# Fitting an antibody to a PABC domain

How does an antibody grip a helical surface where greasy methionines and leucines sit among glutamates, lysines and arginines? It has to cover the nonpolar patches without leaving nearby charges short of water or a partner. That is the problem posed by the PABC domain of polyadenylate-binding protein 5 from Arabidopsis thaliana.

Target sequence: TISKLASDLALASPDKHPRMLGDHLYPLVEQQEPANAAKVTGMLLEMDQAEILHLLESPEALKAKVSEALDVLRRSAD

Starting antibody Fv: VH: EVQLVESGGGLVQPGGSLRLSCAASGFYFSVYIMNWVRQAPGKGLEWVGQIKSEFFDYTTHYAESVKGRFTISRDDSKNSLYLQMNSLKTEDTAVYYCARSAHLPSGKFYWGQGTTVTVSS VL: DIVMTQTPLSLSVTPGQPASISCKSSQSLLMRSGKNYFNWVLQKPGQSPQRLIYEASNRESGVPDRFSGSGSGTDFTLKISRVEAEDVGVYYCMQDYKGITFGQGTKLEIK

In silico complex, binder last:
Amino acid sequence: TISKLASDLALASPDKHPRMLGDHLYPLVEQQEPANAAKVTGMLLEMDQAEILHLLESPEALKAKVSEALDVLRRSAD
Amino acid sequence: EVQLVESGGGLVQPGGSLRLSCAASGFYFSVYIMNWVRQAPGKGLEWVGQIKSEFFDYTTHYAESVKGRFTISRDDSKNSLYLQMNSLKTEDTAVYYCARSAHLPSGKFYWGQGTTVTVSS
Amino acid sequence: DIVMTQTPLSLSVTPGQPASISCKSSQSLLMRSGKNYFNWVLQKPGQSPQRLIYEASNRESGVPDRFSGSGSGTDFTLKISRVEAEDVGVYYCMQDYKGITFGQGTKLEIK
Repeated sequence: TISKLASDLALASPDKHPRMLGDHLYPLVEQQEPANAAKVTGMLLEMDQAEILHLLESPEALKAKVSEALDVLRRSAD
Repeated sequence: EVQLVESGGGLVQPGGSLRLSCAASGFYFSVYIMNWVRQAPGKGLEWVGQIKSEFFDYTTHYAESVKGRFTISRDDSKNSLYLQMNSLKTEDTAVYYCARSAHLPSGKFYWGQGTTVTVSS
Repeated sequence: DIVMTQTPLSLSVTPGQPASISCKSSQSLLMRSGKNYFNWVLQKPGQSPQRLIYEASNRESGVPDRFSGSGSGTDFTLKISRVEAEDVGVYYCMQDYKGITFGQGTKLEIK
């Protein structure tokens, strides 16, 4: 399915890439952080496409980035 | 290639108003924090304020020196950032830069070339 | 309101010699992740600013390895192991922990 996503990204216009990547990230982020899944997903979309694809393939990498994003949310409560 | 191009600078009298624009390209504008940073002649960099992404409800934050006078907005459909400056003072004379930042600290930071605002009688 | 205090404000260095710039923040910039929301920015004469170091110690791509950042929490240092002519400009520390705040800048000149 990551192979399919990479294919689909290559064919789609770049303005659709955030939605496409977000749709794949969101369910995985939601498993780890249901309350803040949308905000965390939005933050992860700041990363390069290659990095995002890596997160989709590596549960350990994703867990680390979600934890970092949650730290940001805690700080941003200002 | 990331590009940020500011426009709308010029000469304005104290008490006047001016609106700056920043056109963005080469990245997914809608997901990033956008900032205005200024630099008075011969002085250092001073952050003016920021507007967060749609995911954060476009919340804004301002430096104390501009609160109540400046308003930051964005139009994600046009990849554009705006700065509305009202009640301008001579102290607001500066080069104004558009800057992209990220919520994550590893996110890359990019600067435009700046547009010059001069507030004088 | 995080205040960034930078020293020295001016530095004149013989080519090939090291340089060191310090920055102190009024509160800790260290997150639970172990990452510092601290950056070094260079503005070369006539140019827009550019980030050199992020997360206190990580070089941006294209930044020479003679630049190194260190420190954590409230105390940070930028070192240039051998200053070259192209390194002239004004160096700013910058926090992005809560909003953005810059130090006053350190002007680096070649003598």

HC and LC mark the antibody's heavy and light chains, each numbered sequentially, and residues without either label belong to the target. All structures and outcomes here are computed predictions, untested by experiment. Each candidate modifies the baseline, the best design so far.

## 1. LC Tyr37Trp

Computed against the starting baseline, LC Tyr37Trp is flat for binding. The larger CDR-L1 ring keeps Arg75 and reaches Val72, but the salt bridge from LC Lys35 to Glu68 disappears, perhaps offsetting the gain. Tyrosine stays.

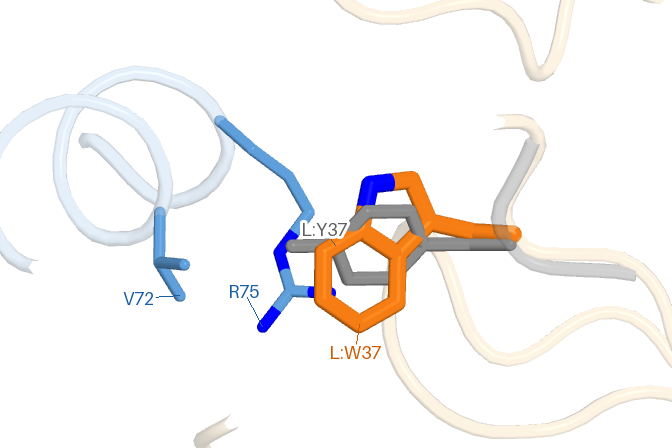
LC Tyr37Trp near Val72 and Arg75, with the old side chain in gray overlaid on the new pose, the new one in orange and target residues in blue. Only one of the repeated predictions is pictured each time, with dashes for its possible hydrogen bonds; only those that persist from model to model count as bonds in the text.

## 2. HC His103Glu

Our model suggests that HC His103Glu enhances recognition of the target. This CDR-H3 position still rests against Met43 and hydrogen bonds to Glu46 through its backbone. Its side chain trades a hydrogen bond with Glu46 for a salt bridge with Arg75, a plausible source of the gain. This becomes the baseline.

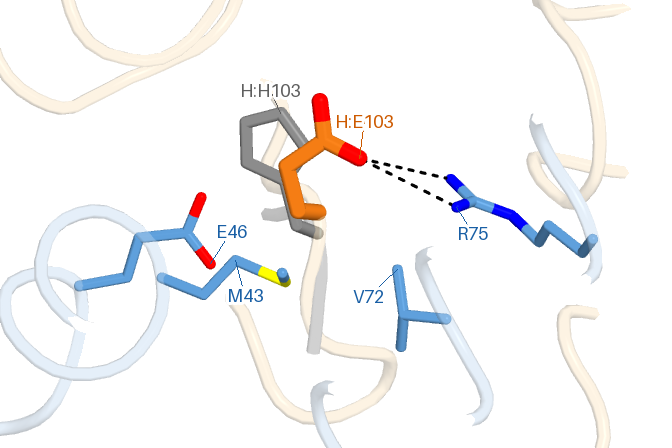
HC His103Glu among Met43, Glu46, Val72 and Arg75.

## 3. LC Arg32His

Placed in the baseline, LC Arg32His seems inconsequential for predicted binding. In CDR-L1, histidine removes a positive charge near Arg74 and adds a backbone hydrogen bond to Asp71. The tidier chemistry brings no clear benefit, so arginine remains.

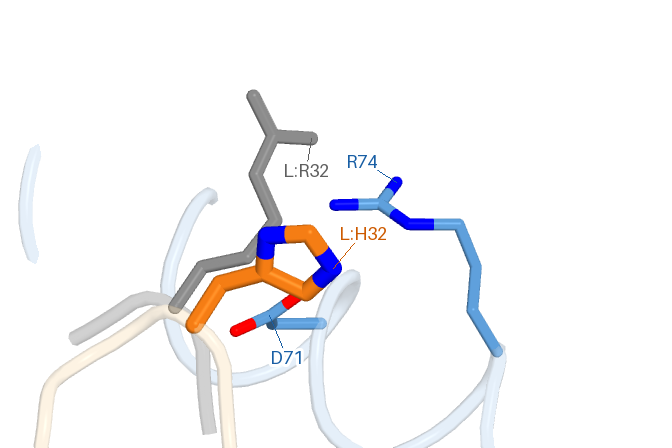
LC Arg32His beside Asp71 and Arg74.

## 4. LC Met31Leu

Per the model, LC Met31Leu probably boosts affinity slightly. This CDR-L1 side chain keeps Arg75 and shifts from Asp71 to Val72, likely a more suitable neighbor for a nonpolar group. Leucine joins the baseline.

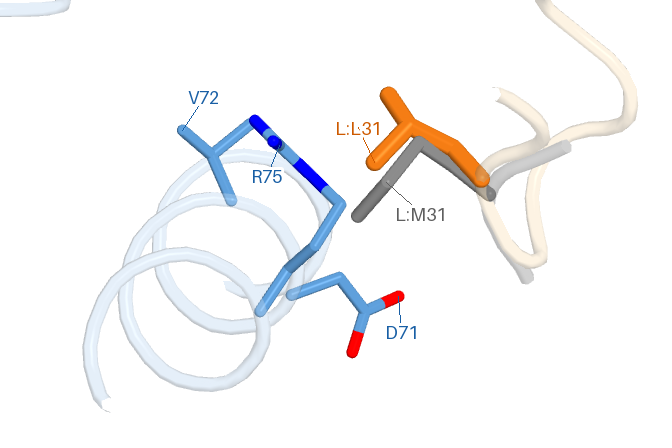
LC Met31Leu with Asp71, Val72 and Arg75.

## 5. HC Val31Tyr

The HC Val31Tyr variant is predicted to bind about as strongly as the baseline. Tyrosine keeps this CDR-H1 position against Pro18 and Leu45, reaches Arg19 and hydrogen bonds to the Pro18 backbone. However, HC Tyr28 leaves His17 for Arg19, and HC Tyr32 loses its bond to the Glu46 backbone. The changes may cancel, and valine stays.

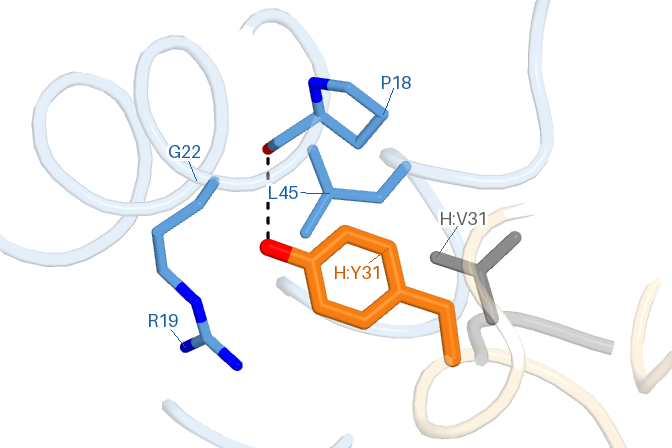
HC Val31Tyr near Pro18, Arg19 and Leu45.

## 6. HC Leu104Lys + LC Lys35Asn + LC Tyr37Trp

Computed against the baseline, HC Leu104Lys + LC Lys35Asn + LC Tyr37Trp is negative for binding. The new CDR-H3 lysine gives up leucine's packing against Met43 and Glu46, touches Met47 and brings a positive charge near Lys65. LC position 35 has no lasting contact either way, and the tryptophan again adds Val72. HC Lys104 is the likeliest culprit, though it is never tested alone. All three are dropped.

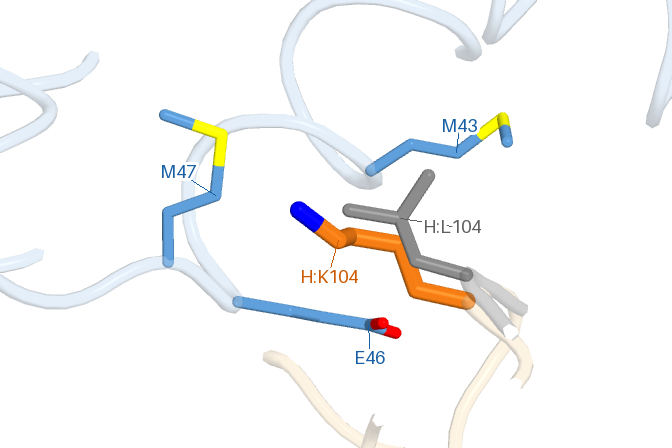
HC Leu104Lys beside Met43, Glu46 and Met47.

## 7. HC Tyr28Ser + HC Glu103His + LC Glu60Asp

Our model suggests that HC Tyr28Ser + HC Glu103His + LC Glu60Asp leaves recognition about the same. Serine in CDR-H1 keeps Pro18 but loses hydrogen bonds to His17 and Gln49, histidine regains its side-chain bond to Glu46, and LC position 60 remains uninvolved. Undoing an earlier gain might be expected to hurt, but new bonds from HC Lys52 and HC His61 to Asp78 may compensate. The baseline stands.

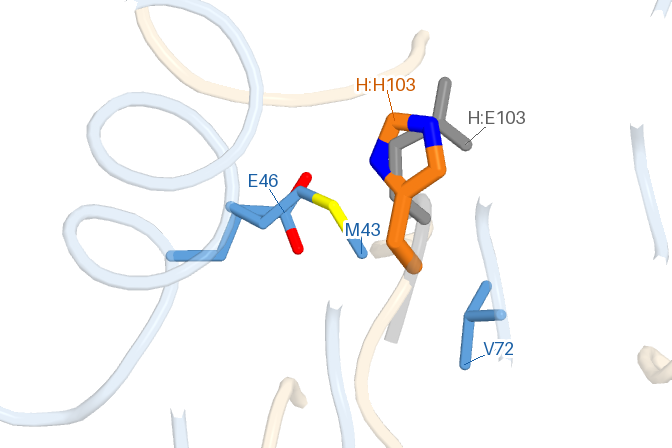
HC Glu103His with Met43, Glu46 and Val72.

## 8. HC Leu104Phe

Added to the baseline, HC Leu104Phe appears to make little difference to modelled binding. The ring keeps Met43 and extends to Met47, Lys65, Glu68, Ala69 and Val72, while the backbone still bonds to Glu46. The contacts do not explain why this wider reach earns nothing. Leucine is retained.

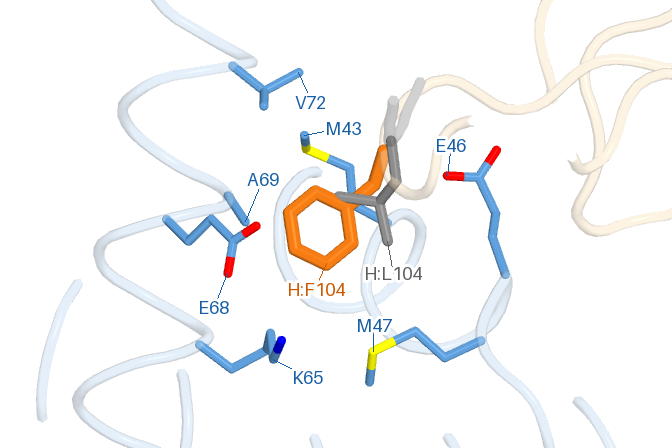
HC Leu104Phe among Met43, Glu46, Met47, Lys65, Glu68, Ala69 and Val72.

## 9. LC Arg32Leu

Per the model, LC Arg32Leu probably does not alter affinity. Arginine leans on Asp71, whereas leucine only grazes it and Arg74. Removing the charge again fails to help, suggesting that any repulsion from Arg74 is mild. The mutation is set aside.

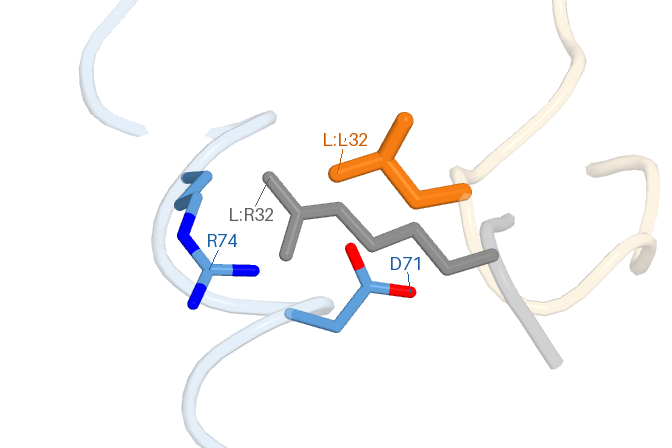
LC Arg32Leu near Asp71 and Arg74.

## 10. HC Phe56Met

The HC Phe56Met variant is expected to bind about as well as the baseline. Methionine covers the same Lys39, Met43 and Leu73, so this CDR-H2 position may need only nonpolar bulk, with or without a ring. Phenylalanine stays.

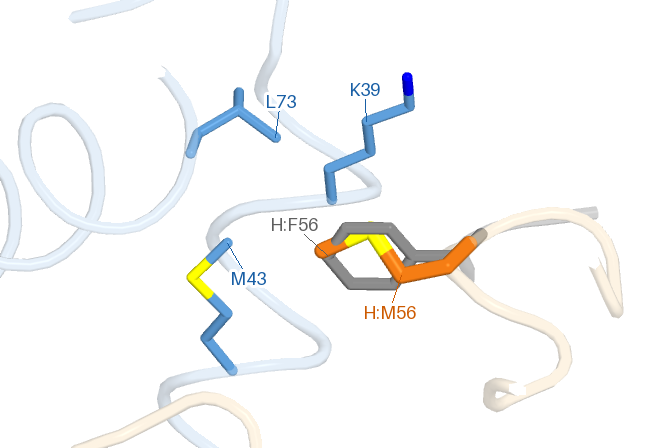
HC Phe56Met with Lys39, Met43 and Leu73.

## 11. HC Glu103Ile

Computed against the baseline, HC Glu103Ile comes out negative for binding. Both residues touch Met43 and make the backbone bond to Glu46, and glutamate's earlier salt bridge is already absent from this baseline. Elsewhere, LC Tyr37 loses its packing and LC Tyr97 its backbone bond with Arg75, although LC Leu30 gains such a bond. Isoleucine may unsettle that arginine's surroundings, and glutamate is kept.

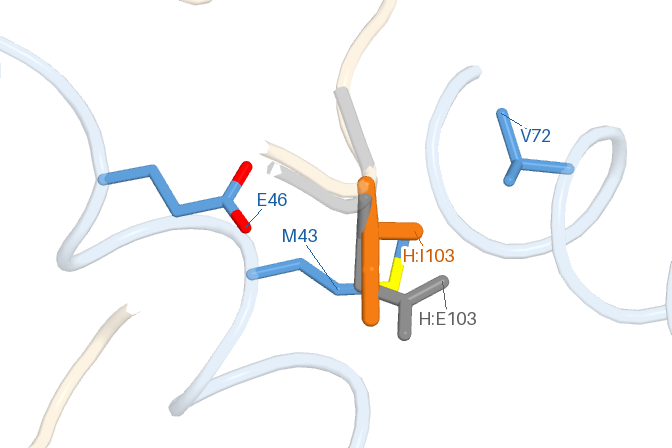
HC Glu103Ile beside Met43, Glu46 and Val72.

## 12. HC Phe55Asn

Our model suggests that HC Phe55Asn does not affect recognition. The CDR-H2 ring lies across Ala38, Gly42 and Leu45, while asparagine instead touches Lys39 and hydrogen bonds to its backbone. A polar contact apparently substitutes for the lost packing. The baseline is unchanged.

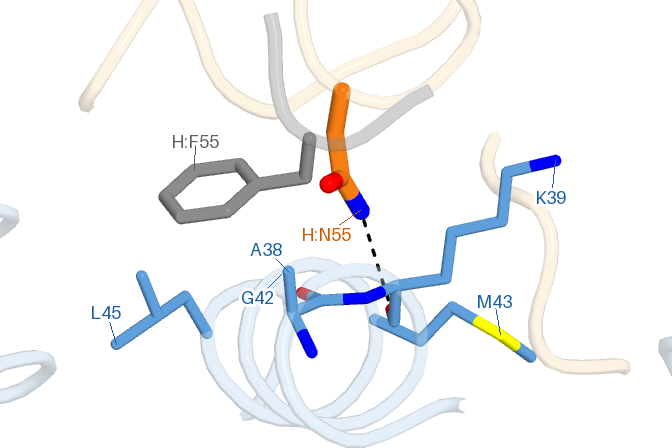
HC Phe55Asn near Ala38, Lys39, Gly42 and Leu45.

## 13. HC Val31Ile + HC Leu104Phe + LC Asp96Thr

In the baseline, HC Val31Ile + HC Leu104Phe + LC Asp96Thr seems neutral for predicted binding. Isoleucine keeps Leu45 but loses Pro18, phenylalanine again spreads from Met43 toward Lys65 and Val72, and the CDR-L3 threonine merely brushes Arg75. Broader coverage is again not enough, and none is adopted.

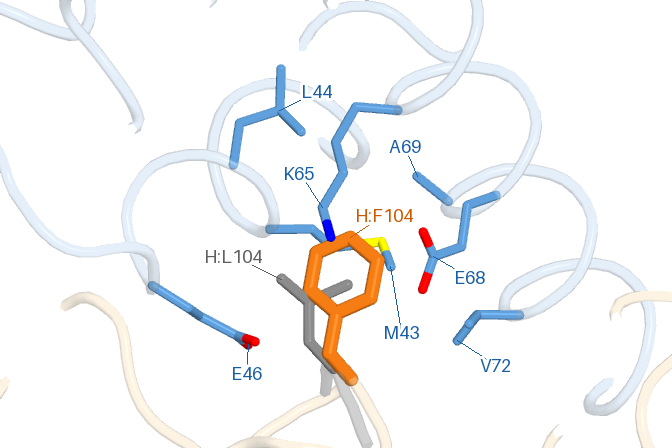
HC Leu104Phe with Met43, Leu44, Glu46, Lys65, Glu68, Ala69 and Val72.

## 14. HC Tyr32Phe + HC Phe55Tyr + HC Leu104Phe

The HC Tyr32Phe + HC Phe55Tyr + HC Leu104Phe variant is predicted to bind more strongly than the baseline. HC Phe32 stays against Glu46 but lacks the hydroxyl that bonded to its backbone. HC Tyr55 keeps Ala38, Gly42 and Leu45, and HC Phe104 adds Lys65, Glu68, Ala69 and Val72. Since HC Leu104Phe alone is flat and the other two are never isolated, no single mutation can take the credit. All three are carried forward.

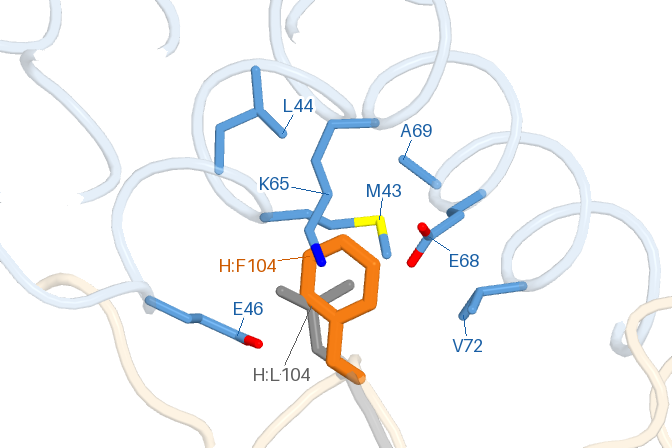
HC Leu104Phe amid Met43, Leu44, Glu46, Lys65, Glu68, Ala69 and Val72.

## What this target wants

Candidate 14 is the best overall, carrying HC Tyr32Phe + HC Phe55Tyr + HC His103Glu + HC Leu104Phe + LC Met31Leu. It is predicted to be far better than the start, with a confidently modelled interface.

Final design: VH: EVQLVESGGGLVQPGGSLRLSCAASGFYFSVFIMNWVRQAPGKGLEWVGQIKSEYFDYTTHYAESVKGRFTISRDDSKNSLYLQMNSLKTEDTAVYYCARSAEFPSGKFYWGQGTTVTVSS VL: DIVMTQTPLSLSVTPGQPASISCKSSQSLLLRSGKNYFNWVLQKPGQSPQRLIYEASNRESGVPDRFSGSGSGTDFTLKISRVEAEDVGVYYCMQDYKGITFGQGTKLEIK

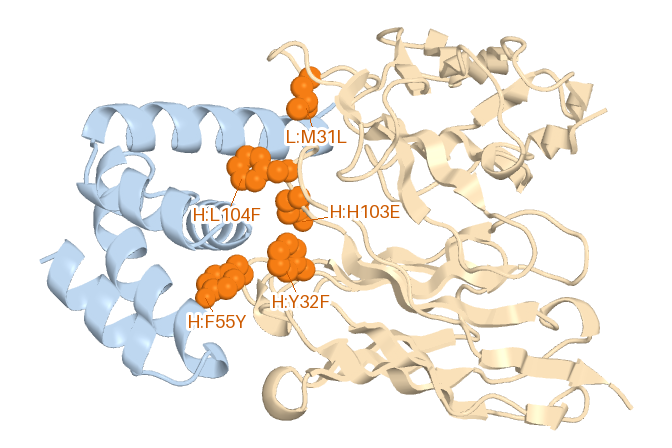
The final complex, with the target in pale blue, the antibody in pale orange and mutated side chains as orange spheres.

The predictions favor a CDR-H3 that covers Met43 and offers backbone hydrogen bonds to Glu46. They prefer glutamate at HC 103 and a nonpolar residue at HC 104, where phenylalanine comes out ahead only in the company of HC Phe32 and HC Tyr55.

Around that center, the favored design places rings against Glu46 and the Ala38, Gly42 and Leu45 patch, with nonpolar bulk at HC 56. Leucine at LC 31 meets Val72 and joins LC Tyr37 and LC Tyr97 around Arg75, while LC 32 and HC 31 tolerate varied side chains.

The model argues against isoleucine at HC 103 and, less certainly, a positive charge at HC 104 near Lys65. It also cautions against choosing a side chain simply because it touches more of the target, since extra contacts often leave predicted binding unchanged.